Researcher: The target is ADP-dependent (S)-NAD(P)H-hydrate dehydratase from Eubacteriales.

Target sequence: MQREITRELVRRLLPGRMAESNKGSYGSVLAAAGSMAYRGAAALCTEGALRGGAGLVYLASVEPVIQLVLSRTPECCACGCRTAANGGIHPQDADALRRWFADRPTVLLAGPGLGESAADVCKALLGRNAPWAGAVLDADALNALAAGKYRGDLPANTIMTPHPGEAARLLGLTVPEVQADREGAAVSLAEKYHCVAVLKGHHTLVAAPGGTVWRNETGNAGLAKGGSGDILAGLTAGLLAAGLKQGRTPENAAVCAVWLHGAAADRCAKRRSMTAMLPGDLFEDLGWILGELGR

Starting minibinder sequence: MFVIEDKKGGNRVRLYFFADRDDDGDVRVNAVVRIFNDDGSARYLFLRFKADKDISEEELERLAESLFRAALEALAR

The two are predicted to dock like this:
């Protein structure tokens, strides 16, 4: 049975902002994102993670992506990597990142903009005994997982954010089969991968292992633009990082993320129209929504 | 992966059956049975277990069919 995600539920589940705190109180995100071909995804997902409330956000990417992102978002920390032949993060540098973060409680965000580099990068970062406190897997990290390019034994506290095409590949179904039984698809993803599954679409579904399913009713057609998913992935990672520090669950983070993303889009559409709004415009509206919820 | 669907009486039942081999050669089965009720609600049965390392694709398919038939008979009542 699907449960509606409500404003009141989100208000209860959101991580708090404490008077006595520091950046470590809200966790860290490492975003392995971007490549020479897909640079903007890194910008959108890192700002999403920052706006989601993470104490620190590190962008691991190739140097041209780092330079572009930090020119817009100097609050982001940089982990510059060599450029592999495919335009993405060199696998040896992904191995080094994994070692650097091994004794820090860090949420990995992987996928946005990785392109052809996703298989090698995810294999390095998500191999046996991966140290991540949690993970958000999106986009090309999900395609690489579906293709068997890295282990399906994912870190504890993993959230995946597939659209129907990615879900179809992960499940070995066609897109029409996924869309014909979206609840069954979301539940099956959660059970197959032992993770929280965010199946994107009209009324996005959040499934947790054990058969719990949430339905999100916020959002509008203005989200049907490239980059909207990158913001959601980032926002989810930021909420997961902060939430884990406060005893929240990945299910809580996913529920809050999809609702906030859609609510910010609904507010944005009123001031920018559904046609003219851009994914990056949502950040202003997200701030207002969080403020209204006492965060 | 196998998907099997059928109905008995007024209940439609669908099985999603995943068998994945890990790096150690173990075969892990995850089966999701969805029962569609007349009121639009659904029920789930989850089965998770390790199968014999030597299990063949044909044996996995027969296992999926056997689990599906047992679920259909039990849940269609």
């Amino acid at each position: 049975m699907q449960r509606e995600i409500t404003r009141e539920l989100v208000r209860r589940l959101l991580p708090g902002r404490m008077a006595e705190s520091n950046k470590g109180s809200y966790g860290s995100v490492l975003a392995a994102a971007g490549s020479m071909a897909y640079r903007g995804a890194a910008a959108l997902c890192t700002e999403g993670a920052l706006r989601g409330g993470a104490g620190l956000v590190y962008l691991a990417s190739v140097e041209p992506v780092i330079q572009l992102v930090l020119s817009r978002t100097p609050e982001c920390c940089a982990c510059g990597c060599r450029t592999a032949a495919n335009g993405g993060i060199h696998p040896q540098d992904a191995d080094a990142l994994r070692r650097w973060f091994a004794d820090r409680p860090t949420v990995l965000l992987a996928g946005p903009g990785l392109g052809e580099s996703a298989a090698d990068v995810c294999k390095a970062l998500l191999g046996r005994n991966a140290p991540w406190a949690g993970a958000v897997l999106d986009a090309d990290a999900l395609n690489a997982l579906a293709a068997g390019k890295y282990r399906g034994d994912l870190p504890a506290n993993t959230i995946m954010t597939p659209h129907p095409g990615e879900a179809a590949r992960l499940l070995g179904l066609t897109v029409p089969e996924v869309q014909a039984d979206r609840e069954g698809a979301a539940v099956s993803l959660a059970e197959k991968y032992h993770c929280v599954a965010v199946l994107k679409g009209h009324h996005t579904l959040v499934a947790a292992p054990g058969g719990t399913v949430w339905r999100n009713e916020t959002g509008n057609a203005g989200l049907a633009k490239g980059g909207s998913g990158d913001i959601l992935a980032g926002l989810t990672a930021g909420l997961l990082a902060a939430g884990l520090k406060q005893g929240r669950t990945p299910e809580n983070a996913a529920v809050c993320a999809v609702w906030l993303h859609g609510a910010a889009a609904d507010r944005c559409a009123k001031r920018r129209s559904m046609t003219a709004m851009l994914p990056g415009d949502l950040f202003e509206d997200l701030g207002w929504i969080l403020g209204e919820l006492g965060r | 992966m196998f998907v099997i669907e059928d109905k008995k009486g007024g209940n439609r039942v669908r099985l999603y059956f995943f068998a994945d081999r890990d790096d150690d050669g173990d075969v892990r089965v995850n089966a999701v049975v969805r029962i569609f009720n007349d009121d639009g609600s659904a029920r789930y049965l989850f089965l998770r277990f390790k199968a014999d390392k030597d299990i063949s694709e044909e044996e996995l398919e027969r296992l999926a069919e056997s689990l599906f038939r047992a679920a259909l008979e039990a849940l269609a009542r």

Modeller: All the structures and binding outcomes here are computed, and none is measured.

Researcher: What does Val3→Ile do in the binder's first strand?

Modeller: It is predicted to be tolerated, with no clear gain. Val3 only grazes the target's Leu173, while the longer isoleucine rests against it. Small contacts come and go elsewhere, and the starting design remains the baseline.

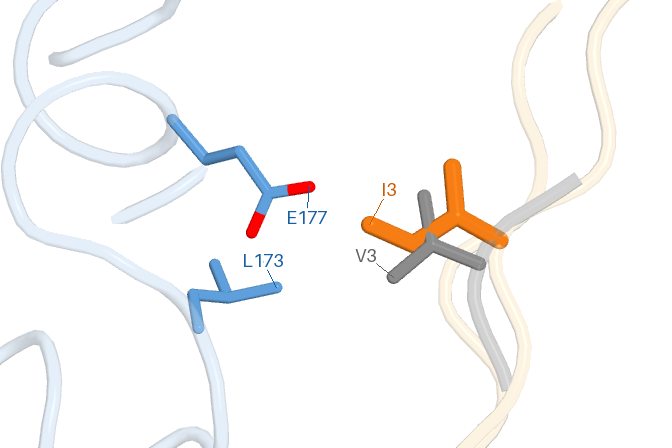
Val3→Ile near the target's Leu173 and Glu177, with the old side chain gray, the new one orange and target residues blue. The close-ups each come from a single predicted structure, whose polar contacts are dashed; the text counts only contacts that most of the models share.

Researcher: And Tyr16→Leu, in the second strand?

Modeller: That variant is a poorer predicted binder. Tyr16 hydrogen-bonds to the target's Asp181 and lies against Gly184, whereas leucine only brushes the target's Leu173 and Ser188. Glycine leaves a shallow spot on a helix, which a flat ring probably covers better than a shorter, branched side chain. Tyr16 stays.

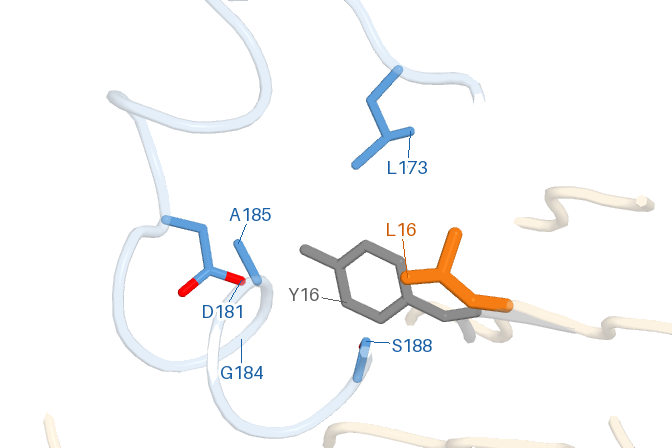
Tyr16→Leu with the target's Leu173, Asp181, Gly184 and Ser188.

Researcher: What about Asp23→Glu, in a binder loop?

Modeller: The predicted effect is neutral. Asp23 forms salt bridges with the target's Arg128 and Arg151, and glutamate keeps only the one to Arg151. The binder's Asp24 also loses Arg128, so the exact pairing here seems to matter little. The baseline is unchanged.

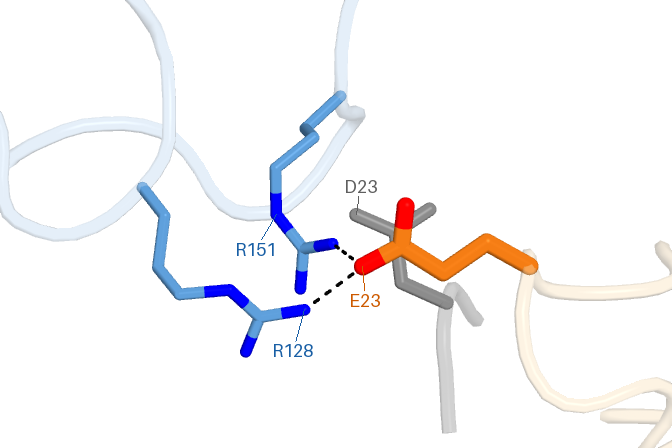
Asp23→Glu beside the target's Arg128 and Arg151.

Researcher: What happens with Arg14→Glu, in the second strand?

Modeller: It is predicted to destabilize the complex severely. Arg14 lies against the target's Asp181 and forms a salt bridge with it. The variant has no reliable bound position, so its contacts cannot be read, but the likely cause is that an attraction becomes a repulsion between acids. Arg14 is kept.

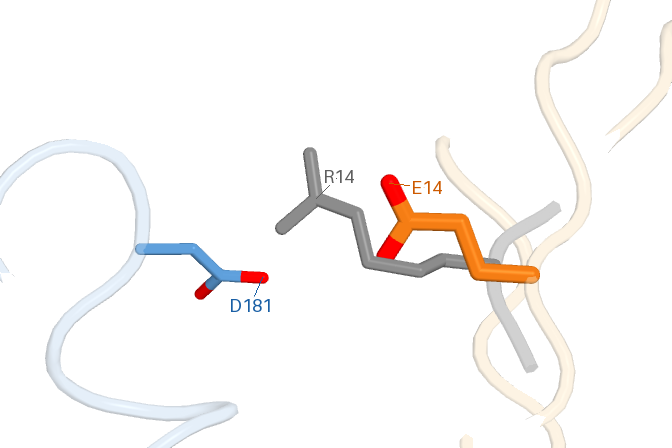
Arg14→Glu next to the target's Asp181.

Researcher: How do Met1→Leu, Arg28→Tyr and Phe46→Glu fare together?

Modeller: They are predicted to be very damaging, and are dropped. In the baseline, the binder's Met1 touches the target's Gly172 and Leu173, Arg28 pairs with its Asp153, and Phe46 covers its Val187, Glu191, Gly210 and Gly211. No trustworthy arrangement emerges for the variant. Putting an acid on that partly nonpolar patch, beside Glu191, is a plausible cause, though the changes cannot be separated.

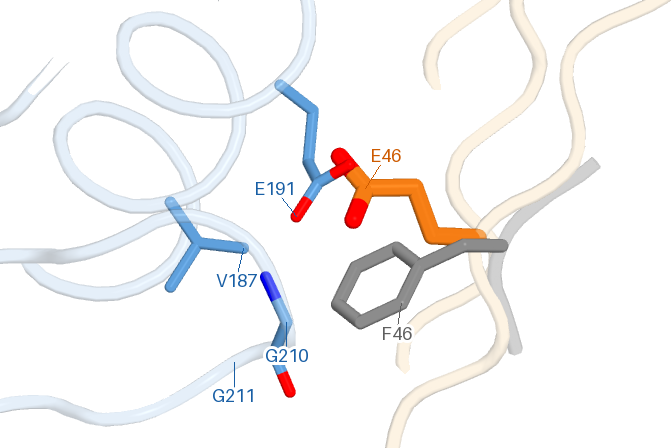
Phe46→Glu laid onto the earlier design's pose, with the target's Val187, Glu191, Gly210 and Gly211.

Researcher: What does Phe18→His do in the second strand?

Modeller: The predicted effect is negative. Phe18 sits against the target's Leu171, Ser188 and Lys192, and histidine keeps Leu171 and Lys192 but loses Ser188. A smaller, more polar ring probably suits the leucine and the lysine's hydrocarbon stem less well. The baseline keeps phenylalanine.

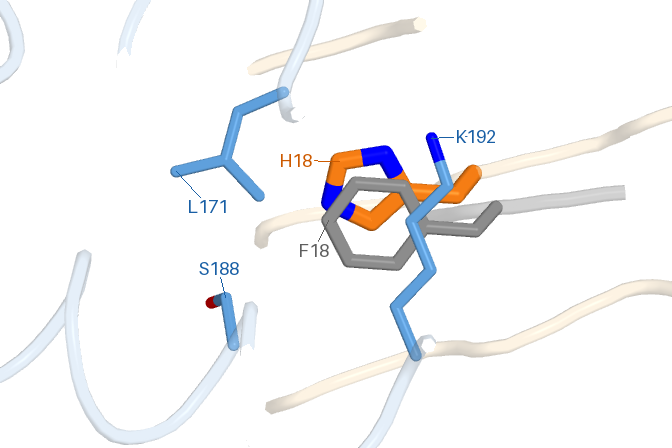
Phe18→His among the target's Leu171, Ser188 and Lys192.

Researcher: And Arg34→Lys, in the third strand?

Modeller: This is predicted to stabilize the complex, and it becomes the baseline. Arg34 touches and forms salt bridges with the target's Asp181 and Glu183, while lysine holds only Asp181 in this prediction. The positive charge still faces an acidic patch, but the contacts do not explain the gain.

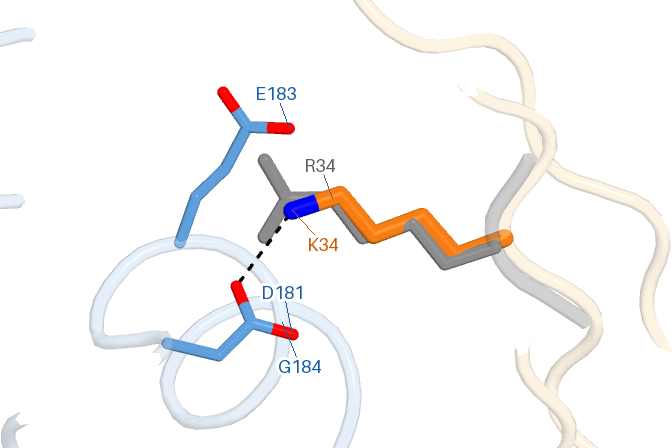
Arg34→Lys with the target's Asp181, Glu183 and Gly184.

Researcher: What comes of Tyr16→Ser, Phe18→Met and Tyr44→His together?

Modeller: The variant is a far poorer predicted binder, with no dependable placement on the target. The binder's Tyr16 and Phe18 lose their rings, and Tyr44, which hydrogen-bonds to the target's Glu183 and leans on Val187, gets a smaller one. Losing so much aromatic surface along one target helix may be the trouble, but no single change can be blamed. None is kept.

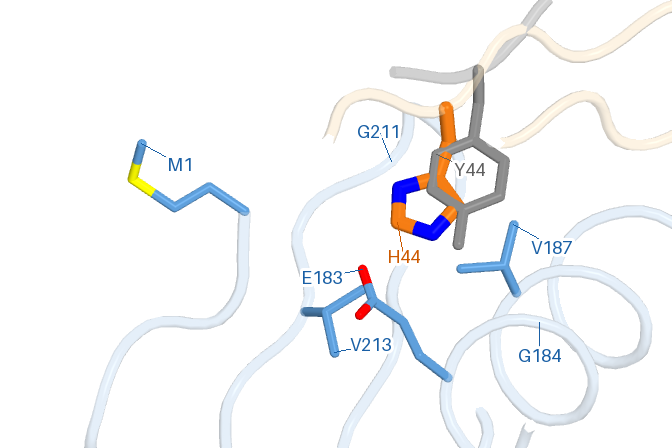
Tyr44→His with the target's Met1, Glu183, Gly184, Val187, Gly211 and Val213.

Researcher: What about Ser41→Gln, Phe46→Asp and Arg48→Tyr, all in the fourth strand?

Modeller: The predicted effect is strongly negative, so the baseline stands. Before the changes, Ser41 skims the target's Met1, Phe46 covers the patch around its Val187, and Arg48 hydrogen-bonds to the backbone of its Glu191. The variant's position is too uncertain to give contacts. Adding an acid and removing a positive charge near Glu191 could both be costly.

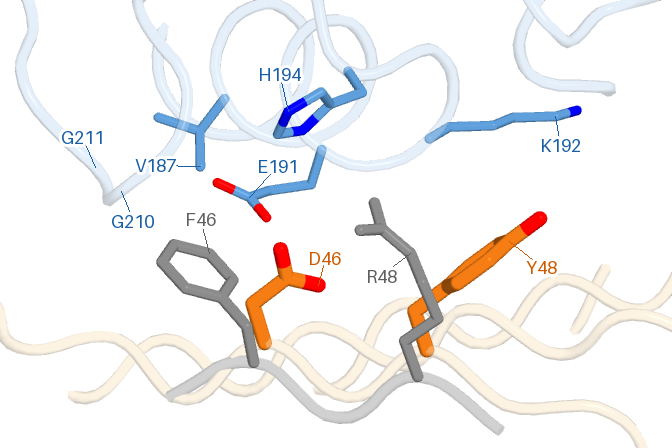
Phe46→Asp and Arg48→Tyr laid onto the earlier design's pose, with the target's Val187, Glu191, Lys192, His194, Gly210 and Gly211.

Researcher: What does Met1→Gly do at the binder's N-terminus?

Modeller: It is predicted to be advantageous and is carried forward. Methionine rests on the target's Leu173, whereas glycine makes a backbone-to-backbone hydrogen bond with Leu171. The binder's Val3 now settles against Leu173, and Tyr16 reaches the target's Ser188. Removing the side chain may let the chain end lie closer to the target.

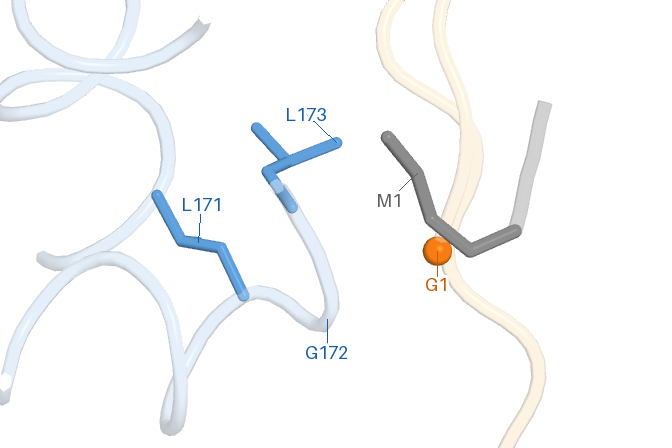
Met1→Gly beside the target's Leu171, Gly172 and Leu173.

Researcher: What does Arg14→Glu do on this baseline?

Modeller: Again it is predicted to be highly damaging, and is rejected. The salt bridge to the target's Asp181 is given up, and no credible bound arrangement is found. The improvements elsewhere apparently cannot offset a reversed charge here.

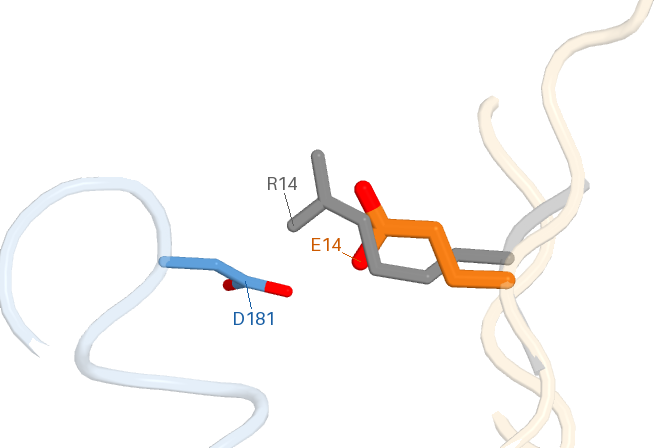
Arg14→Glu with the target's Asp181.

Researcher: And Gly1→Phe, Val32→Tyr and Lys34→Arg together?

Modeller: They are predicted to destabilize the complex greatly, and the baseline holds. There, Gly1 bonds to the backbone of the target's Leu171, Val32 fits against its Ser188 and Glu191, and Lys34 pairs with its Asp181 and now Glu183 too. The variant cannot be placed with confidence. Earlier designs accommodate Arg34, so crowding by the new rings is a likelier explanation, though unproven.

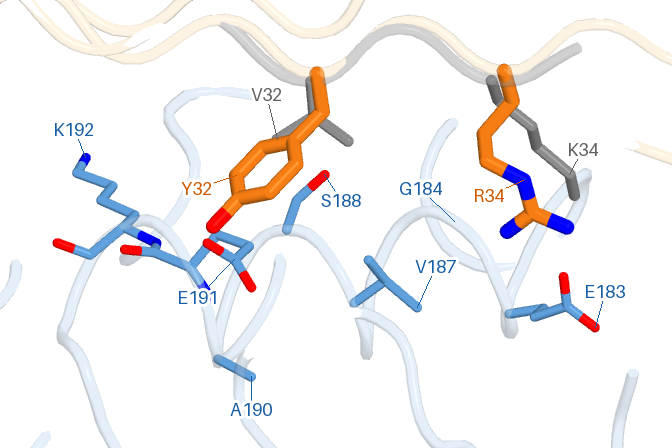
Lys34→Arg and Val32→Tyr laid onto the earlier design's pose, with the target's Glu183, Val187, Ser188, Glu191 and Lys192.

Researcher: How about Phe18→Trp, Asp23→Glu and Phe46→Asp?

Modeller: This is a much poorer predicted binder and is set aside. Trp18 keeps phenylalanine's contacts and adds a hydrogen bond to the backbone of the target's Leu171, although the binder's Gly1 loses its own. Glu23 gives up the salt bridges and only grazes the target's Arg151. Asp46 loses the target's Val187, Gly210 and Gly211 and sits close to the like-charged Glu191. That makes it the main suspect, since Asp23→Glu alone is tolerated earlier, but tryptophan may contribute.

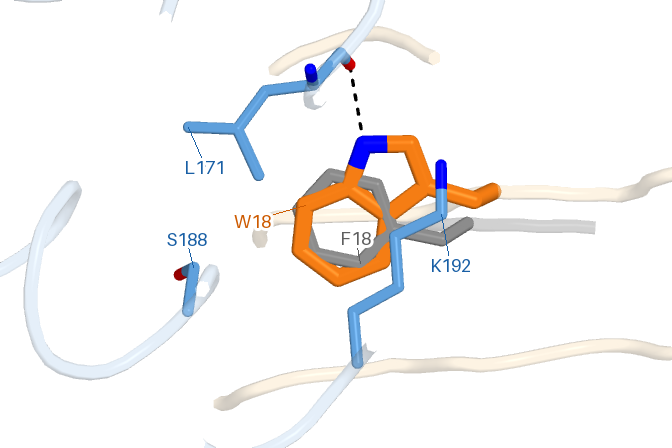
Phe18→Trp among the target's Leu171, Ser188 and Lys192.

Researcher: What do Val3→Ile, Tyr16→Phe and Asn30→Leu do together?

Modeller: The predicted effect is positive, and this variant becomes the baseline. Ile3 keeps the target's Leu173 and extends to Glu177. Phe16 gives up tyrosine's hydrogen bond and its contacts with the target's Leu173 and Ser188, but lies against Asp181 and Gly184, suggesting that the ring matters more than the hydroxyl. In the third strand, Leu30 rests on the target's Glu191 and Lys192, which asparagine hardly reaches, probably using their hydrocarbon stems. The binder's Ala42 also gains a backbone hydrogen bond with the target's Met1. The credit belongs to the set, since none of these changes is isolated on this baseline.

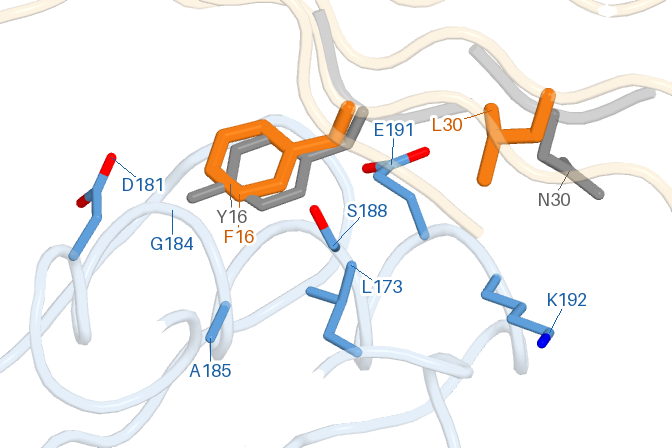
Tyr16→Phe and Asn30→Leu with the target's Leu173, Asp181, Gly184, Ser188, Glu191 and Lys192.

Researcher: And Leu30→Ile, Ser41→Asn and Tyr44→Ala?

Modeller: They are predicted to be severely damaging, and are not kept. Ile30 touches the same target residues as leucine, and Asn41 loses only a faint contact with the target's Met1. Ala44, however, loses tyrosine's hydrogen bond to the target's Glu183 and its cover of Glu183, Gly184 and Val187. The Lys34 salt bridge to Glu183 and the Ala42 backbone bond also disappear. Removing the tyrosine is the likeliest cause, although it is not tested alone.

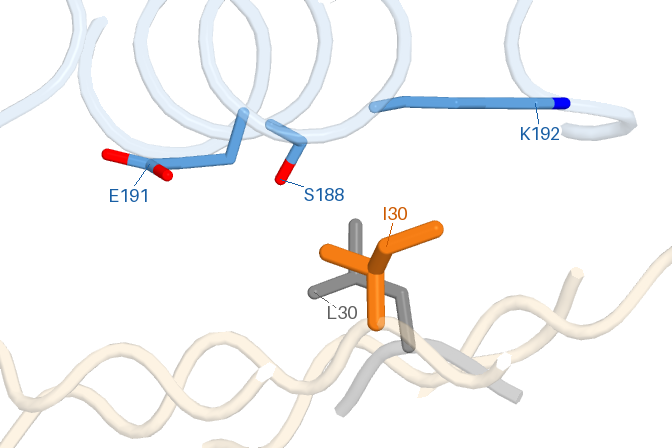
Leu30→Ile beside the target's Ser188, Glu191 and Lys192.

Researcher: Which design is best overall?

Modeller: The one carrying Met1→Gly, Val3→Ile, Tyr16→Phe, Asn30→Leu and Arg34→Lys. It is a far better predicted binder than the start, and its interface is modelled with confidence.

Final sequence: GFIIEDKKGGNRVRLFFFADRDDDGDVRVLAVVKIFNDDGSARYLFLRFKADKDISEEELERLAESLFRAALEALAR

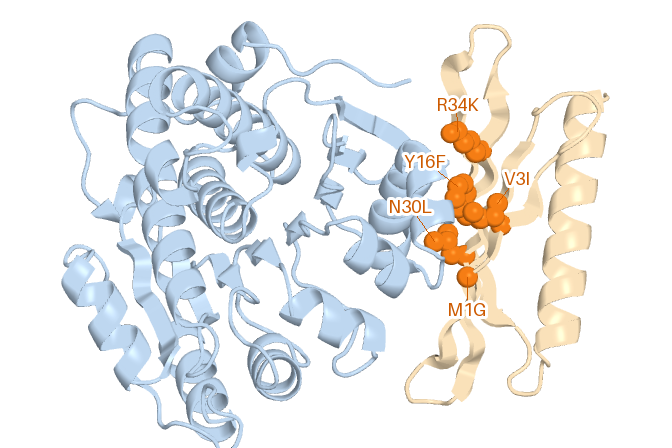
The whole final complex, with the target pale blue, the binder pale orange and the side chains that differ from the start as orange spheres.

Researcher: What does this target want from a binder?

Modeller: The predictions favor a sheet that covers the target's helix from Glu183 to Lys192 with aromatic and nonpolar side chains. On the binder, that means Phe16 over the target's Gly184, Phe18 against Leu171, Ser188 and Lys192, Tyr44 on Glu183 and Val187, and Phe46 across Val187, Glu191, Gly210 and Gly211. Leu30 and Val32 fill in between, though the evidence for them and for positions 44 and 46 comes from combined changes.

They also favor positive charges facing the target's acids: Arg14 at Asp181, Lys34 at Asp181 and Glu183, and Arg48 at Glu191. At the binder's N-terminus, glycine allows backbone bonds to the target's Leu171 and Gly172, with valine or isoleucine at position 3 on Leu173. Binder position 23 accepts either acid.

The predictions argue against an acid at binder position 14 and probably at 46, against smaller replacements for the rings at 16, 18 and probably 44, and more tentatively against bulky rings at 1 and 32.